# Nanobody changes against a TPM domain-containing protein

The starting design is a 113-residue nanobody that sits against a helical surface of a TPM domain-containing protein from Lentisphaera. All structures and binding effects described here are computed, and none has been measured.

Target sequence: MSFLNKEQQAQIGDAITAAELNTSGEVVLYLCKKCKGDIYEHAQEVFNKKELYKTEQRNGVLIVLSYQDHKLAVLGDEGINNVVEDGFWDDVIKHMVDQFKKDAYADALAEGIHMIGEKLKVHFPYQSDDVNELSNEILHED

Starting nanobody: QVQLQESGGGLVQPGGSLRLSCAASGTDLSKNFLGWYRQAPGKERELVASILSSGITYYAESVEGRFTISRDNVKNTLYLQMNSLKPEDTAMYYCRDYYTSSWGQGTQVTVSS

A model of the two together, with the target as the first chain:
Amino acid sequence: MSFLNKEQQAQIGDAITAAELNTSGEVVLYLCKKCKGDIYEHAQEVFNKKELYKTEQRNGVLIVLSYQDHKLAVLGDEGINNVVEDGFWDDVIKHMVDQFKKDAYADALAEGIHMIGEKLKVHFPYQSDDVNELSNEILHED
Amino acid sequence: QVQLQESGGGLVQPGGSLRLSCAASGTDLSKNFLGWYRQAPGKERELVASILSSGITYYAESVEGRFTISRDNVKNTLYLQMNSLKPEDTAMYYCRDYYTSSWGQGTQVTVSS
């Protein structure tokens, strides 16, 4: 059954919409049940399969949560990686993991998404001729 | 049921200050993810300031250094201290609780000479 109920899906969708406001960057959440092997290898596979590298400024960010085995990855594309400070992704992950320990998964994801969105807004502010290439979707493993 | 009520808006001259309040019932703001938004006529609602459960804060570039978001956990109230106000800050201001996806009804801030 769904890891997130309808209210939690709406909460996360709203967080993604807010995070992508005023930035050309994109934030995608991918939920899967279990991850065989390394979560970052899986995240790279998802990133490639879903063609998330197709942003003009290479500023897509993927969050993968494997919720039954409690694995989390945050993977940024080259554009955002070149501009964030060392430790930024670790800070986002730590923030979310600290809340996961309180069994507050949707809240934790919403805050992590917001942290990413604020960083994207600083480095990739939306301009009047920018095109938003991705929709505000939560992606689920089939 | 969650209810958020903004107050503290009004008419003020450029350079003036206002402190907006958002009182909550039906939720405990002490560790929620909260924000202040504003909407000027004919414009989309924009994020002004936010505060995470941990206390980390973010500000729109246009207000950084002039506005301060804070909360009082005893009074269950979110604040926005607005200093050095400019005509461009004129808008309806809304508080939002991201955890409950709740909005207040808004309080008008008007900055004019």

Residues are numbered sequentially along each chain, without an antibody numbering scheme. In the binder's CDR1, F33 rests against target E111 and H114. In CDR2, S50 hydrogen-bonds to target H114, and S53 to target Q99 and E111, with a backbone hydrogen bond to E111 as well. Binder L52 lies against target H95, E111 and M115, while Y58 covers target H114, M115 and E118. In CDR3, R96 forms a salt bridge with target D14, and Y99 lies against target D107 and E111, hydrogen-bonding to Q99 and E111.

## Step 1: Y99→F

Changing binder Y99→F ranks far lower than the starting design. Phenylalanine keeps the ring but lacks the hydroxyl that can bond to target Q99 and E111. The variant has no reliable placement on the target, so it is unclear whether those bonds account for the drop.

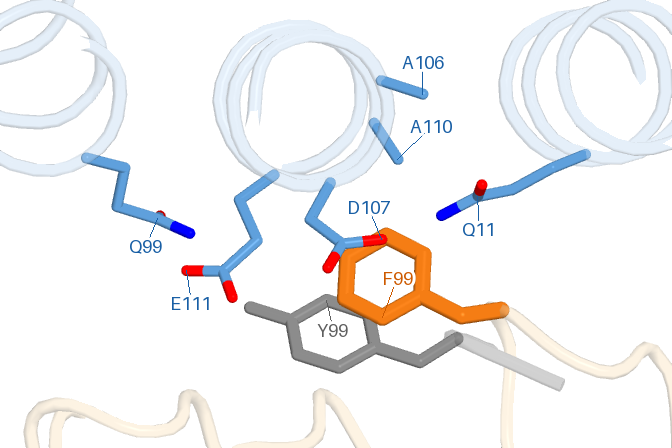
Y99→F is laid onto the earlier pose near target Q99, D107 and E111, with the old side chain gray, the new one orange and target residues blue. These views use one predicted model apiece and draw its polar contacts as dashes; the text counts only contacts that most of the models share.

## Step 2: I56→L and Y99→D

Together, I56→L and Y99→D are expected to hurt greatly. Binder I56, in CDR2, has no consistent target contact to lose. Aspartate at 99 would bring negative charge toward target D107 and E111, so repulsion is plausible, though the pose is uncertain and neither change is isolated.

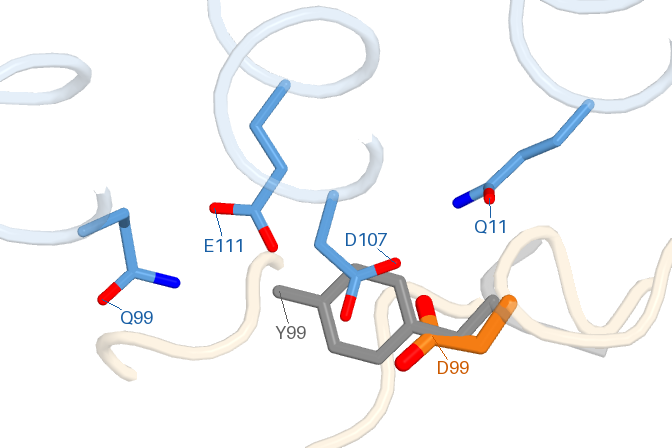
Y99→D is shown with target Q11, Q99, D107 and E111.

## Step 3: I56→N and Y58→F

The variant with I56→N and Y58→F ranks much lower. Asparagine makes position 56 polar, and phenylalanine removes the hydroxyl from the ring covering target H114, M115 and E118. Binder Y58 has no modelled hydrogen bond to the target, so the contacts do not explain why the pose becomes unreliable.

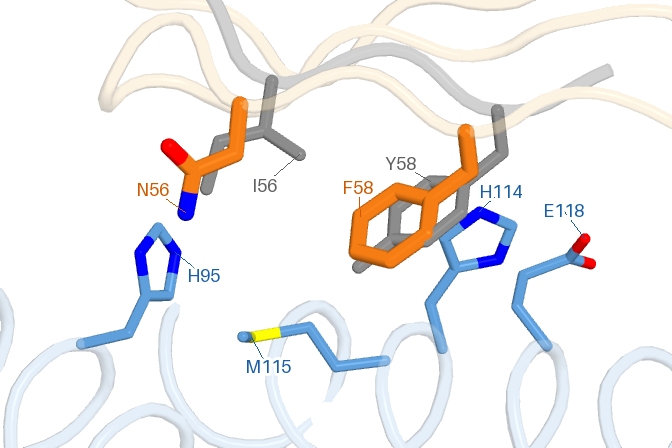
I56→N and Y58→F are shown with target H95, H114, M115 and E118.

## Step 4: F33→Y and S53→G

Pairing F33→Y with S53→G is expected to hurt badly. Tyrosine adds a hydroxyl to the binder ring beside target E111 and H114, while glycine removes the serine side chain that bonds to target Q99 and E111. Either could explain the lack of a settled pose.

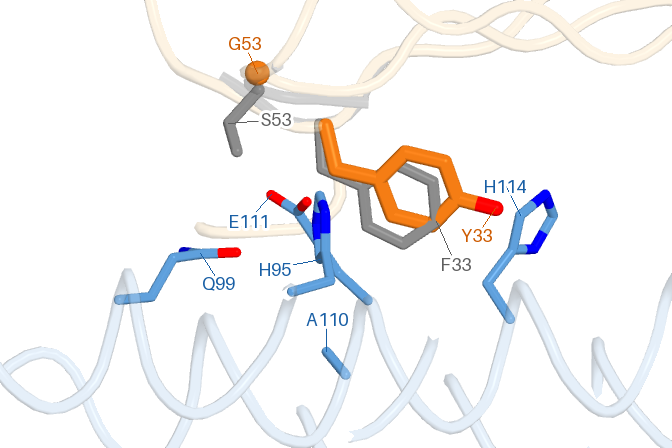
F33→Y and S53→G are laid onto the earlier pose near target Q99, E111 and H114.

## Step 5: S53→G and Y58→D

With S53→G and Y58→D, the design ranks far lower. Besides losing the serine hydroxyl, the binder trades a broad ring over target H114 and M115 for a short acid near target E118. Lost packing and repulsion may both contribute, but no dependable pose is available to tell.

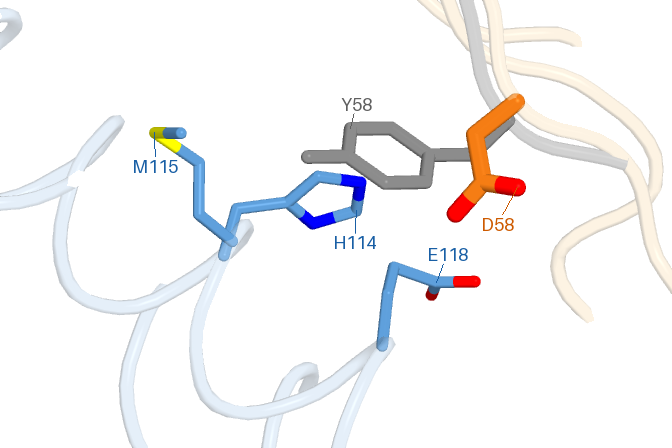
Y58→D is laid onto the earlier pose beside target H114, M115 and E118.

## Step 6: S53→R

On its own, S53→R is expected to hurt severely. A positive charge might seem suited to target E111, but serine bonds to that residue at close range, through both side chain and backbone. The variant finds no clear placement, which suggests that the long arginine cannot reproduce this geometry.

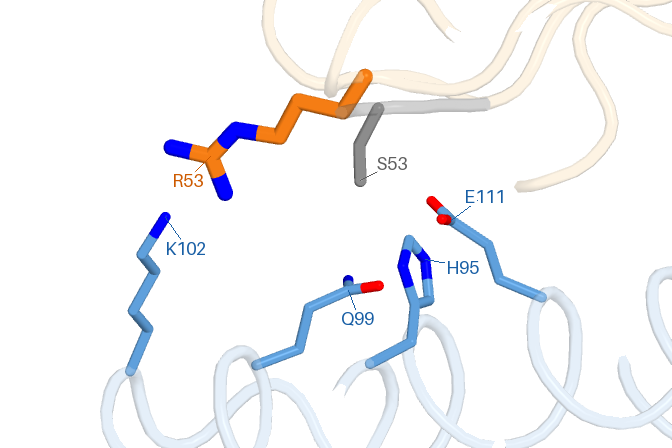
S53→R is laid onto the earlier pose among target H95, Q99, K102 and E111.

## Step 7: F33→I and Y98→R

The changes F33→I and Y98→R rank well below the starting design. Isoleucine replaces the flat ring against target E111 and H114 with a smaller, branched group. Arginine adds charge at a CDR3 position that only grazes target Q11 and H114. The pose is uncertain, and the loss cannot be assigned to either change.

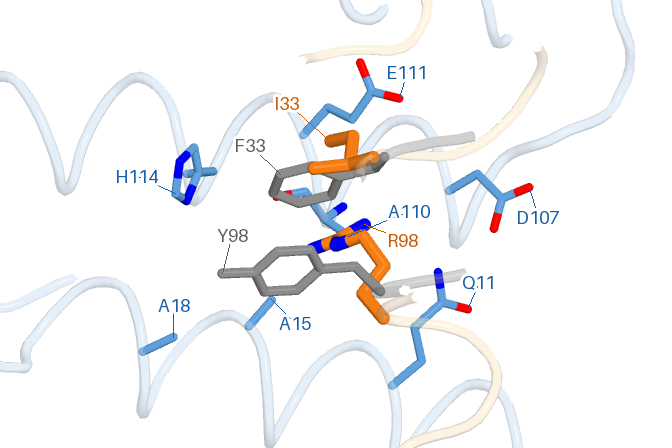
F33→I and Y98→R are laid onto the earlier pose near target Q11, E111 and H114.

## Step 8: Y99→S

Changing Y99→S leaves the ranking about level. Serine gives up tyrosine's packing and hydrogen bonds and only brushes target Q11 and D107. Meanwhile binder Y98 gains a backbone hydrogen bond to target Q11, which may compensate. Tyrosine's contacts at 99 therefore appear dispensable, leaving the drop in step 1 unexplained. The starting design remains the best design so far.

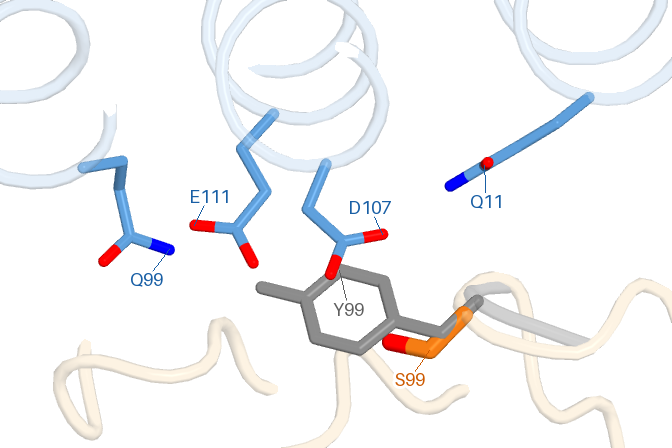
Y99→S is shown with target Q11, Q99, D107 and E111.

## Step 9: R96→K

The change R96→K ranks higher. Lysine keeps the binder's salt bridge with target D14, using a compact amine in place of arginine's broad guanidinium group. It may fit the site more easily, but the unchanged contact does not explain the gain. This becomes the best design so far, and K96 is carried forward.

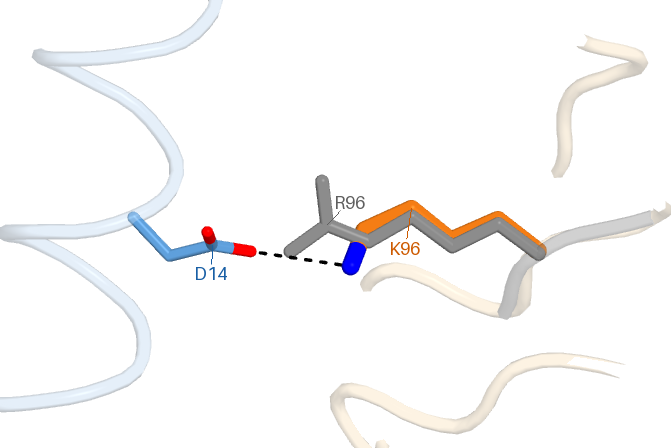
R96→K is shown with target D14.

## Step 10: S54→D and Y58→D

Adding S54→D and Y58→D is expected to hurt greatly relative to the K96 design. Binder S54, in CDR2, only skims target H95, whereas Y58 covers target H114, M115 and E118. The pair removes that ring and adds acids to a loop facing target glutamates, a plausible reason why no reliable pose emerges.

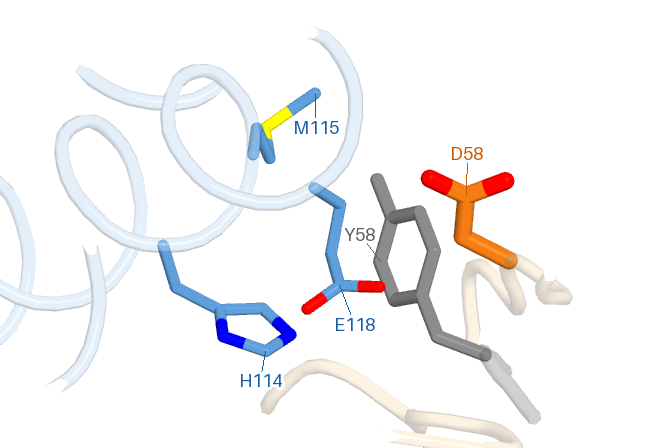
Y58→D is shown with target H114, M115 and E118.

## Step 11: F33→Y and L52→I

Combining F33→Y and L52→I ranks far below the best design so far. In that design, binder F33 lies against target A110 as well as E111 and H114, and L52 against target H95, E111 and M115. An added hydroxyl or a branch nearer the backbone could disturb a snug fit, although the uncertain pose cannot distinguish them.

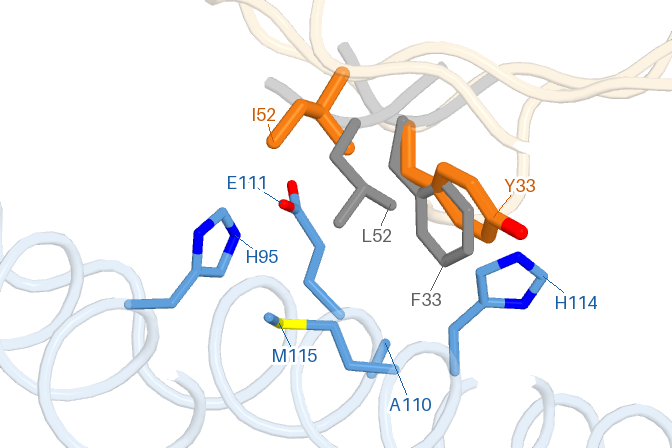
F33→Y and L52→I are laid onto the earlier pose near target H95, A110, E111, H114 and M115.

## Step 12: S53→A

The single change S53→A ranks much lower. Alanine is close to serine in size but cannot make its side-chain hydrogen bond to target E111, and the pose becomes unreliable. Taken with the arginine result, this suggests that the position needs a hydroxyl on a short side chain.

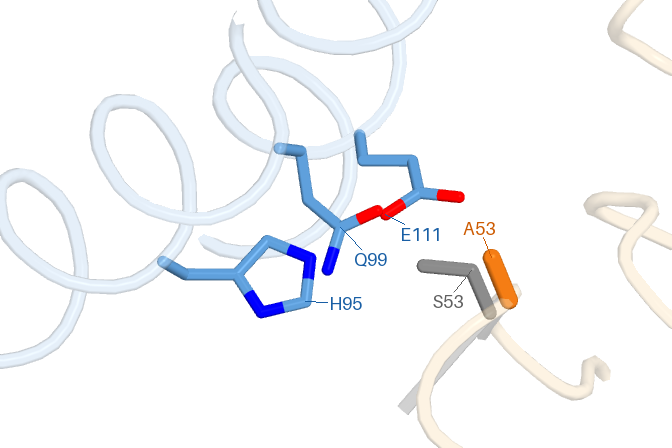
S53→A is shown with target H95, Q99 and E111.

## Step 13: F33→H and S50→A

Making F33→H and S50→A together is expected to hurt badly. Histidine puts a smaller, polar ring against target A110, E111 and H114, and alanine removes the binder hydroxyl that bonds to H114. Both touch the same target histidine, so either may underlie the failure to find a clear placement.

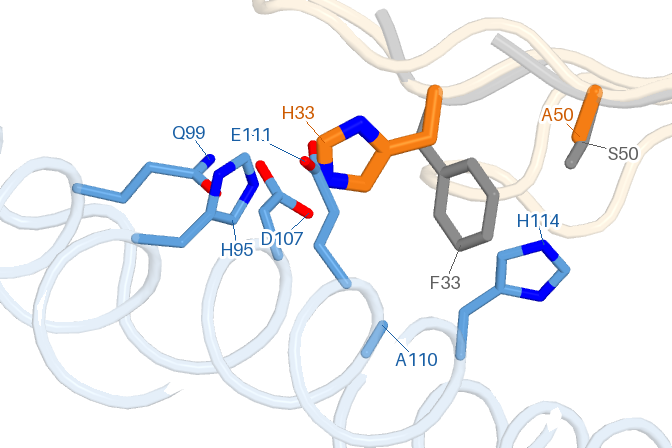
F33→H and S50→A are laid onto the earlier pose near target A110, E111 and H114.

## Step 14: S53→L and S54→Q

With S53→L and S54→Q, the design ranks far lower. Leucine offers target E111 a bulky hydrocarbon in place of a hydrogen-bond donor, and glutamine lengthens the side chain beside target H95. The unsettled pose fits the other results at 53, though glutamine may contribute.

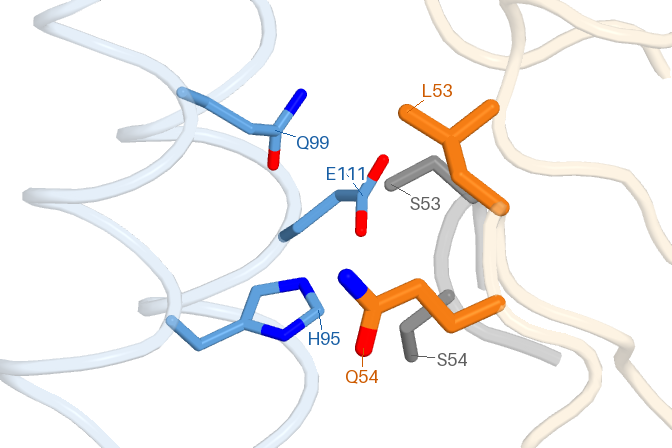
S53→L and S54→Q are shown with target H95, Q99 and E111.

## Step 15: S54→T and Y99→F

The pair S54→T and Y99→F ranks higher than the K96 design. Threonine's extra methyl group appears to turn a glancing contact with target H95 into real packing. Phenylalanine still lies against target D107 and E111, without tyrosine's hydrogen bond to E111. Both changes are kept, and neither can be credited alone. Since Y99→F ranks far lower in step 1, its effect seems to depend on binder positions 54, 96 or both.

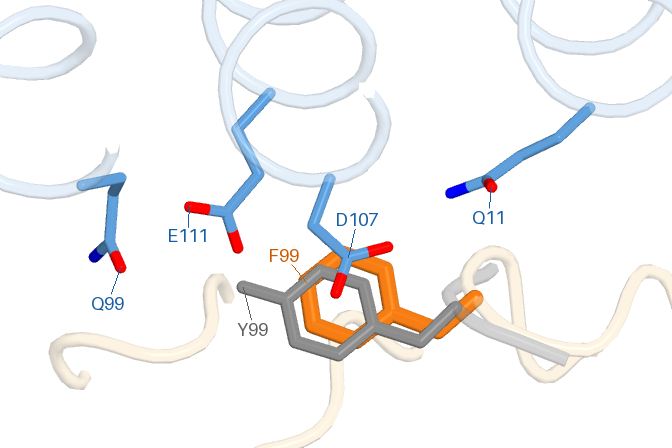
Y99→F is shown with target Q11, Q99, D107 and E111.

## The design with S54→T, R96→K and Y99→F

The best design overall carries these three changes and ranks far higher than the start.

Final nanobody: QVQLQESGGGLVQPGGSLRLSCAASGTDLSKNFLGWYRQAPGKERELVASILSTGITYYAESVEGRFTISRDNVKNTLYLQMNSLKPEDTAMYYCKDYFTSSWGQGTQVTVSS

Its interface is predicted with moderate confidence. Binder S53 bonds to target Q99 and E111, while L52 lies against target E111 and M115. Framework residue E44 also hydrogen-bonds to S128 in a target loop.

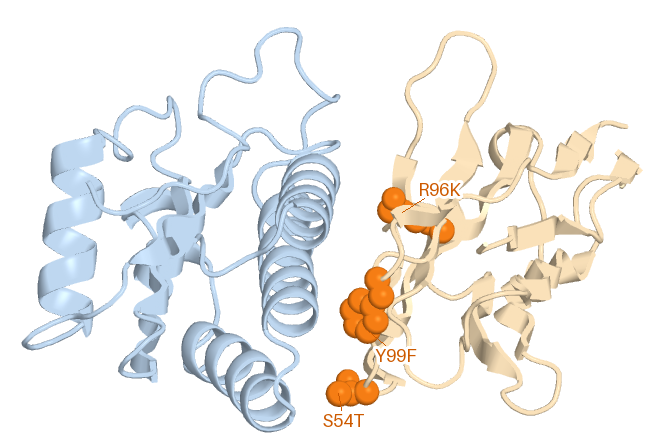
The final complex shows the target in pale blue and the binder in pale orange, with side chains that differ from the start as orange spheres.

## What this target wants from a binder

The predictions favor a binder centered on the helical patch around target E111, H114 and M115. The clearest preference is for serine at binder 53, bonding to target E111: both alanine and arginine are expected to hurt greatly on their own. A positive side chain at binder 96 pairs with target D14, and lysine ranks above arginine.

Around these, the predictions favor keeping the binder's aromatic F33 and Y58, hydrophobic L52 and small, hydrogen-bonding S50. That evidence is weaker, because each is only changed alongside another residue. Threonine at 54, against target H95, is favored together with phenylalanine at 99 when K96 is present. Position 99 depends on context and tolerates serine in the starting design.

The predictions argue against removing the hydroxyl or adding bulk at binder 53 and, more tentatively, against placing acids near target D107, E111 and E118.